Editing a nanobody against an archaeal DUF3303 protein

The starting design is a nanobody of 123 residues that sits across a helix and a neighbouring strand of its target, a DUF3303 domain-containing protein from Archaea. Its CDR1 and CDR2 loops mostly face the helix, while CDR3 reaches over to hydrogen bond with the strand's backbone. Every structure and outcome here is a computational prediction, and none has been measured.

Target sequence: MIGIVILYKLKTPMSKAEVKKAKEEWEKFKKSIKKDVKLIGEYAHAWGTSYNGFMLMEAKSFDAFQKFWGEFRDVTRWYAIETHTIFGEKE

Starting nanobody: EVKLVESGGGLVQPGGSLRLSCAASGGTFRYYDLGWYRQTPGKQRDLVADISNGGRTIYGDSVKGRFTISRDNTKNTVYLQMNSLKPEDTAVYYCARNDYNPFHDRWGDYDYWGQGTQVTVSS

Predicted structure:
């Protein structure tokens, strides 16, 4: 089991319409996440870093994560313009 | 090793058409963006078109409606169909690739570039 932290930066500025579109696409994408990847939590308005927020995830393998990653970035690249990902072994 | 090989450039009259191809091979990432940029002497490279791994497209304003980007993931190839060509489209056209690399991921910051292919639109 791999623990994962994804730090992200958001596109600025974003209009109200863009924010609504991004949230709708993100909520739809979350429903498609496979069982070999688990979204533990989402955290906005981060401080202590230049990133805007981060997500906590677990994956059964790095291959499971890579498939998730490809789909995730395809959906989010237009508004989550930069990411930094940290991996660790669980316990 | 990522390798990008462009083809399809040439000389064409205004109003004509060209189709550029770029074969992308190698590397360890299964998912990546592909794009076309162009450059005239003394100027920065400008985005022409970009296509995501899943087929989402972005076009530069000056080519919208005239150019179409597409990709064939089974051949790892990106195409640029260029219609209604104008003298202003004269440039070196570069294929570009940006891997969905979780350790270094920034959209629009392409890590790999081809050698370029010349497109000349001349009456």
């Amino acid at each position: 089991m791999i623990g994962i932290v994804i730090l992200y930066k958001l596109k600025t500025p974003m209009s109200k319409a863009e924010v609504k579109k991004a949230k709708e696409e993100w909520e739809k994408f979350k429903k498609s996440i496979k069982k070999d990847v688990k979204l533990i939590g989402e955290y906005a308005h981060a401080w202590g870093t230049s990133y805007n927020g981060f997500m906590l995830m677990e994956a059964k393998s790095f291959d499971a994560f890579q498939k998730f990653w490809g789909e995730f970035r395809d959906v989010t690249r237009w508004y989550a313009i930069e990411t930094h990902t940290i991996f660790g072994e669980k316990e | 090793e990522v390798k990008l090989v462009e083809s399809g450039g040439g000389l064409v009259q205004p109003g004509g058409s060209l189709r550029l191809s770029c074969a992308a091979s190698g590397g360890t990432f299964r998912y990546y963006d592909l794009g076309w940029y162009r450059q005239t002497p003394g100027k920065q490279r400008d985005l022409v078109a970009d296509i995501s791994n899943g087929g989402r497209t972005i076009y530069g304003d000056s080519v919208k409606g005239r150019f179409t980007i597409s990709r064939d993931n089974t051949k790892n190839t990106v195409y640029l169909q260029m219609n209604s060509l104008k003298p202003e489209d004269t440039a070196v056209y570069y294929c570009a690739r940006n891997d969905y690399n979780p350790f270094h991921d920034r959209w629009g910051d392409y890590d790999y570039w081809g050698q370029g292919t010349q497109v000349t639109v001349s009456s």

Residues are numbered sequentially along each chain, without an antibody scheme. Each round edits the incumbent, the best design so far, and is compared with it.

What does S52Y+D105G do to the starting design? It ranks worse. The binder's Ser52 hydrogen bonds to target Asp74, while its Asp105 forms a salt bridge with target Arg73, rests against Trp69 and pairs backbones with Thr83. The variant cannot be placed reliably. Tyrosine may crowd a small site, and glycine gives up a charge and loosens the loop, so either edit could be responsible.

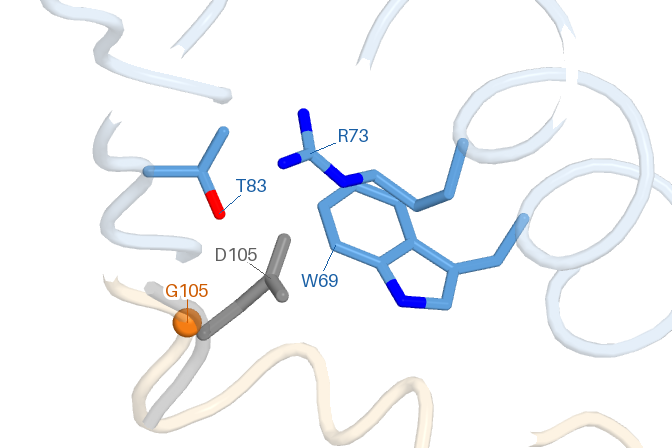
D105G beside target Trp69, Arg73 and Thr83, with the old side chain in gray, the new residue in orange and the target in blue. Throughout, dashed lines are the polar contacts of just the one model drawn; the description keeps to bonds found in a majority of the models.

How does R56Q+R106F fare? It ranks far worse, with no dependable pose. In CDR2, Arg56 forms salt bridges with target Glu25 and Asp74, and in CDR3, Arg106 lies against target Glu82. Both edits remove a positive charge from beside an acidic residue, a plausible cost that this round cannot divide between them.

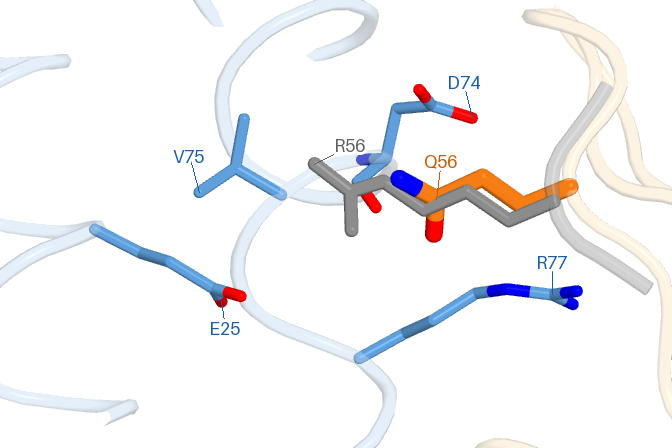
R56Q with target Glu25, Asp74, Val75 and Arg77.

What about Y100N, alone in CDR3? The design ranks worse. The binder's Tyr100 lies against target Gly70 and Arg73 and makes a backbone hydrogen bond with Trp69. With asparagine the placement becomes uncertain, probably because a short amide cannot cover the helix as a broad ring does.

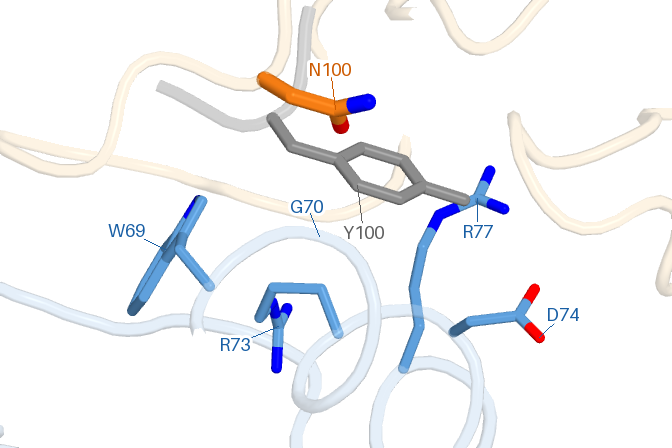
Y100N among target Trp69, Gly70, Arg73, Asp74 and Arg77.

Where does I58L+P102F land? It ranks worse than the incumbent and finds no clear position. The binder's Ile58 only grazes target Arg77, but its Pro102 nestles among target Phe65, Trp69 and Phe87 and pairs backbones with Thr85. A compact, rigid proline may suit this aromatic patch better than a bulky phenylalanine, though the leucine could also contribute.

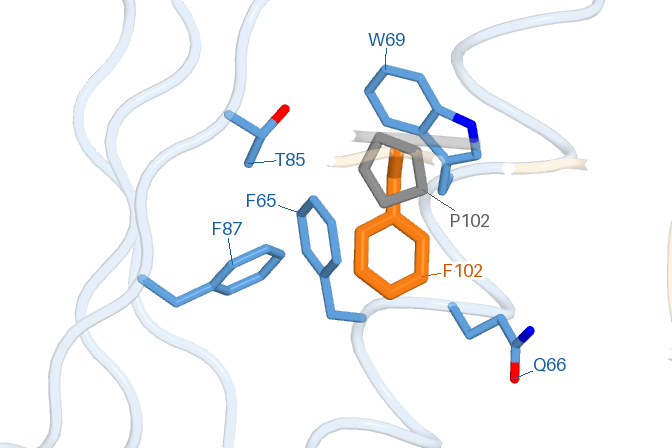
P102F with target Phe65, Trp69, Thr85 and Phe87.

What happens with two histidines, R56H+P102H? This variant ranks worse, and its pose is unresolved. Histidine is shorter than arginine and mostly neutral, so it is unlikely to keep the salt bridges from binder position 56 to target Glu25 and Asp74. At binder position 102 it brings a polar ring to the aromatic patch. Either could explain the decline.

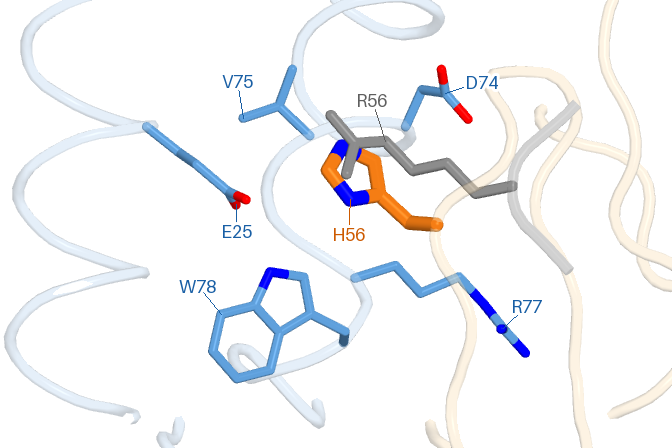
R56H near target Glu25, Asp74, Arg77 and Trp78.

Does R30I in CDR1 change the ranking? It comes out about the same, and the incumbent stays. The binder's Arg30 only brushes target Asp63, Gln66 and Lys67, and isoleucine makes no lasting contact, so little appears to be lost or gained.

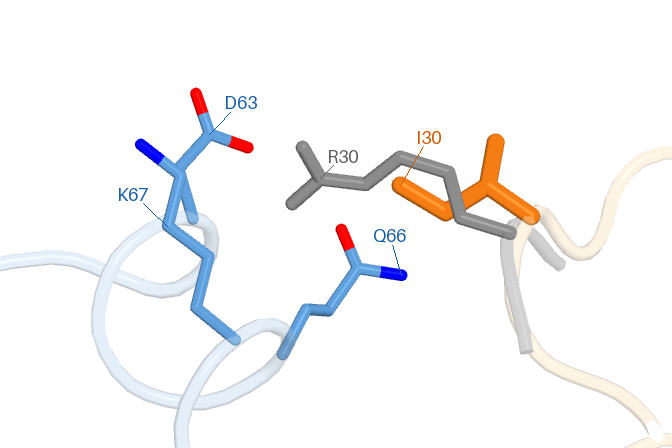
R30I beside target Asp63, Gln66 and Lys67.

How does S52D do in CDR2? It ranks worse. The binder's Ser52 hydrogen bonds to target Asp74 and sits against Arg77, whereas the variant has no trustworthy pose. Aspartate might attract that arginine, but it also replaces a hydrogen bond donor with a negative charge next to target Asp74, and repulsion may dominate.

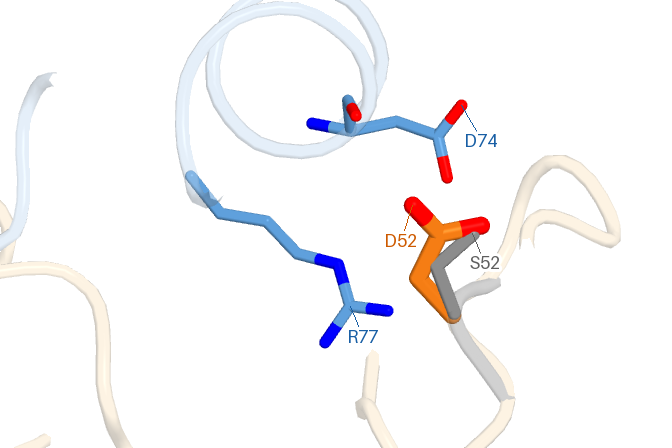
S52D laid onto the earlier design's pose, with target Asp74 and Arg77.

What comes of D33P+N101M? The pair ranks far worse and cannot be positioned with confidence. In CDR1, Asp33 forms a salt bridge with target Arg77, while Asn101 in CDR3 scarcely reaches target Trp69. Proline removes the charge and may distort the backbone, making it the likelier cause, although the two edits are not separated.

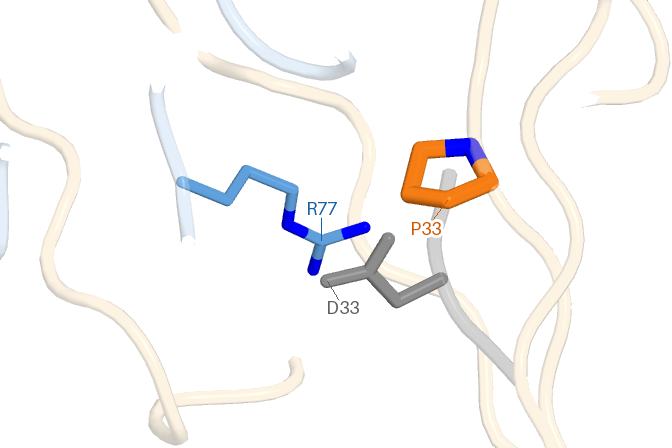
D33P next to target Arg77.

And D50Y+R56K? It ranks far worse, with no settled pose. The binder's Asp50 is another salt bridge partner of target Arg77, and tyrosine trades that charge for bulk. Lysine keeps binder position 56 positive, but lacks the reach and forked tip that may let arginine engage target Glu25 and Asp74 together. Both changes could matter.

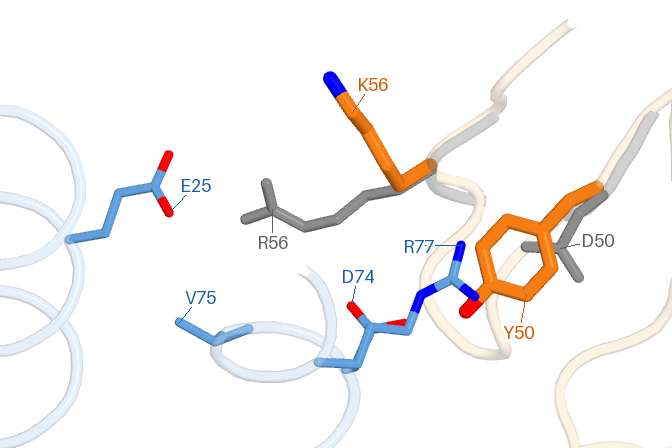
D50Y+R56K laid onto the earlier design's pose, with target Glu25, Asp74, Val75 and Arg77.

What does N53M do in CDR2? It ranks better and becomes the incumbent. The binder's Asn53 hardly meets target Asp74, whereas Met53 makes a backbone hydrogen bond to it. Binder Tyr100 also gains a hydrogen bond to that aspartate, and binder Arg56 settles against target Trp78.

There are costs: Arg56 loses its salt bridge with target Asp74 and nears the like charge of Lys21, binder Ser52 leaves target Arg77, and binder Pro102 loses its backbone pairing with target Thr85. The benefit may come from a reseating of the loops more than from any contact of the methionine side chain.

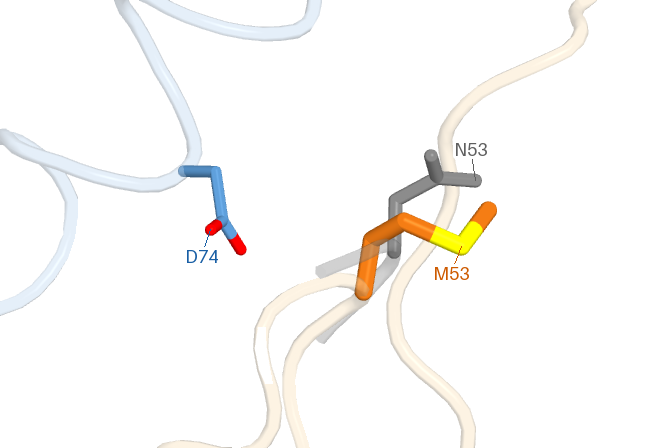
N53M next to target Asp74.

With Met53 carried forward, how does H104N fare? It ranks worse. The binder's His104 has no consistent contact, and Asn104 only skims target Trp69 and Thr83, yet the pose shifts. Binder Tyr31 moves from target Gly70 toward Asp63 and Gln66, binder Asp33 loses its salt bridge with target Arg77, and Met53 loses its bond to target Asp74. A residue with no apparent partner can still influence how the nanobody sits.

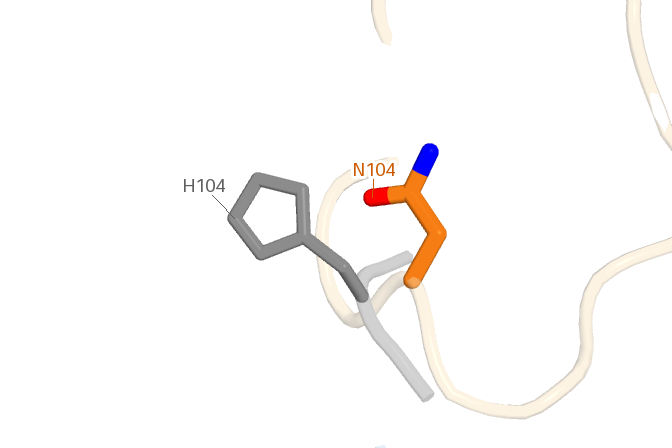
H104N, with no target residue close enough to be drawn.

What about the combination H104N+W107R? It ranks better, and both edits join Met53 in the incumbent. Binder position 104 has no stable contact before or after. At position 107, arginine keeps tryptophan's backbone pairing and packing with target Ile81 and adds packing against Arg77, while binder Tyr31 gains contact with target Asp74.

Since H104N alone ranks worse, W107R makes the difference, at least alongside Asn104. It brings two positive charges close together, but arginines can stack, and nearby aspartates may offset the repulsion.

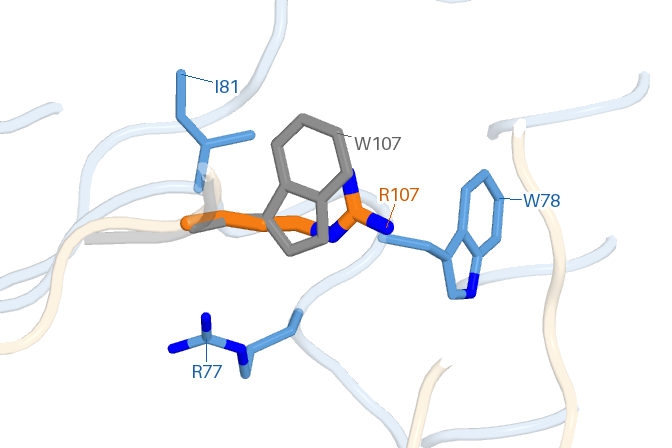
W107R with target Arg77, Trp78 and Ile81.

How does this incumbent respond to Y100D? The variant ranks far worse and has no reliable placement. The binder's Tyr100 now lies across target Arg73, Asp74 and Arg77 and hydrogen bonds to Asp74. Aspartate gives up that surface and puts one acid near another. Together with Y100N, this suggests that the ring matters.

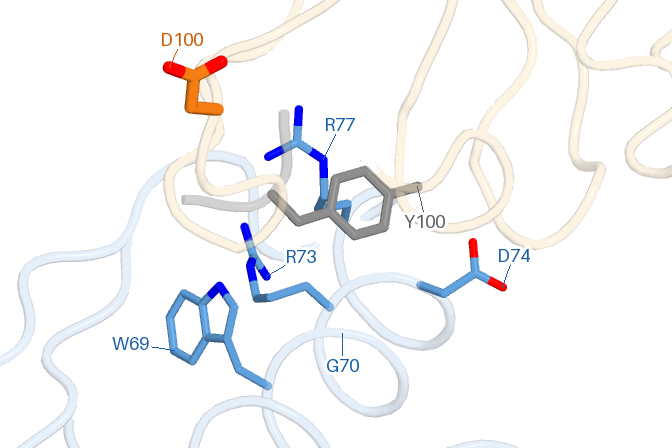
Y100D laid onto the earlier design's pose, with target Trp69, Gly70, Arg73, Asp74 and Arg77.

Where does N101I come out? It ranks roughly level with the incumbent and is not kept. Asparagine and isoleucine alike make only glancing contact with target Trp69. Binder Phe103 picks up a backbone hydrogen bond to target His84, without evident benefit.

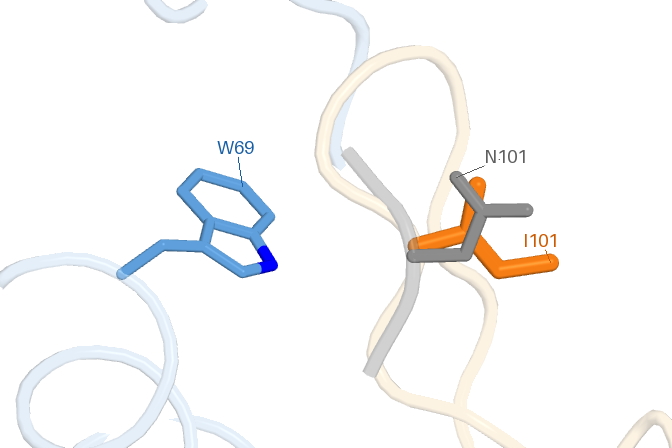
N101I beside target Trp69.

What is the effect of D105I? It ranks far worse. The binder's Asp105 now forms salt bridges with both target Arg73 and Arg77, besides touching Trp69 and pairing backbones with Thr83. With isoleucine the pose is uncertain, plausibly because a hydrocarbon side chain cannot balance those positive charges.

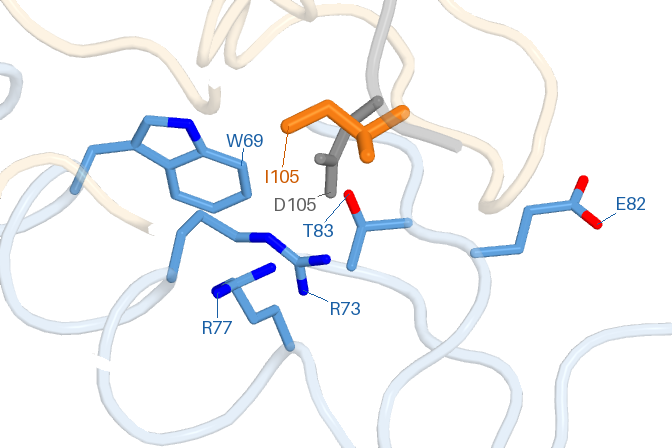
D105I among target Trp69, Arg73, Arg77 and Thr83.

What does reversing a charge with R30D do? The design ranks better, and Asp30 is carried forward. Neither the old nor the new residue holds a contact with the target, and elsewhere binder Asp105 merely stops resting on target Trp69, so contacts do not explain the gain. Longer-range attraction to target Lys67 is one possibility, and would fit uncharged isoleucine making no difference earlier.

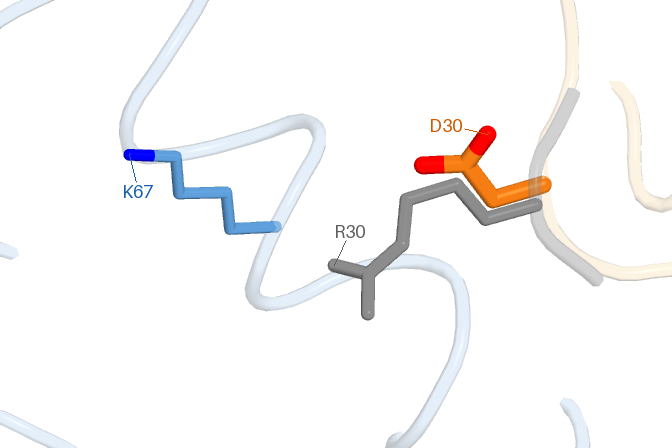
R30D near target Lys67.

How does an aromatic ring do in D105Y? It ranks far worse. The binder's Tyr105 keeps the backbone pairing with target Thr83 and lies against Arg73 and Arg77, but both salt bridges are gone. Binder Asp50 and Ser52 regain their bonds to target Arg77 and Asp74, while binder Tyr31 loses packing and Arg56 trades target Trp78 for Val75. Packing against the two arginines seems a poor substitute for pairing with their charge.

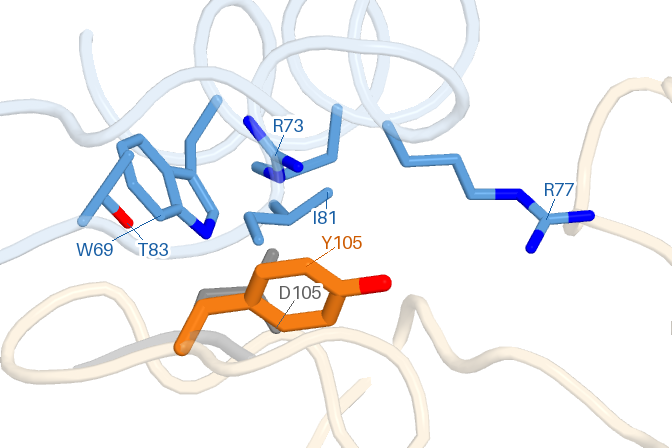
D105Y with target Trp69, Arg73, Arg77, Ile81 and Thr83.

The best design overall is R30D+N53M+H104N+W107R. It ranks far better than the start, and its interface is predicted with confidence.

Final nanobody: EVKLVESGGGLVQPGGSLRLSCAASGGTFDYYDLGWYRQTPGKQRDLVADISMGGRTIYGDSVKGRFTISRDNTKNTVYLQMNSLKPEDTAVYYCARNDYNPFNDRRGDYDYWGQGTQVTVSS

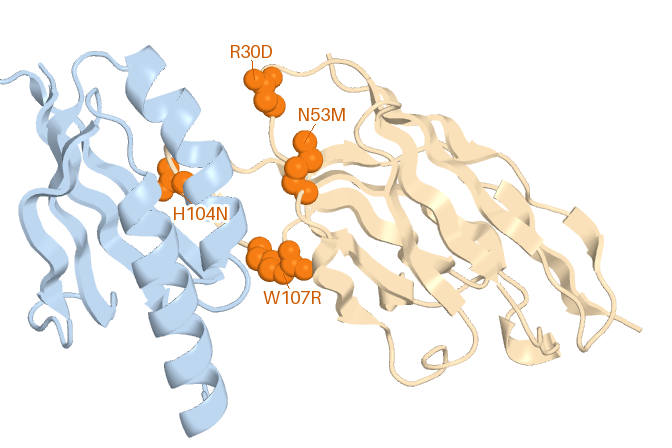
The whole final complex, with the target in pale blue, the binder in pale orange and the side chains that differ from the start as orange spheres.

For this target, the predictions favor a binder that meets target Arg73 and Arg77 with acids. Binder Asp105 is the clearest case, since isoleucine and tyrosine each rank far worse there, and binder Asp33 supplies another salt bridge to Arg77. They also favor tyrosine at binder position 100, spread over the helix, and probably arginine at 56, facing target Glu25 and Trp78. Along the strand, binder residues 103, 105 and 107 pair backbones with target Thr85, Thr83 and Ile81, while binder Pro102 and Phe103 cover target Trp69, Phe62 and Phe87.

Around that core, the favored binder residues are methionine at 53, aspartate at 30, and arginine at 107 together with asparagine at 104. The predictions argue against an uncharged residue at 105, a short polar one at 100, an acid at 52, and Asn104 without Arg107. Replacing binder Asp33, Asp50, Arg56 or Pro102 also looks unfavorable, with less certainty, because each is only ever changed alongside another edit.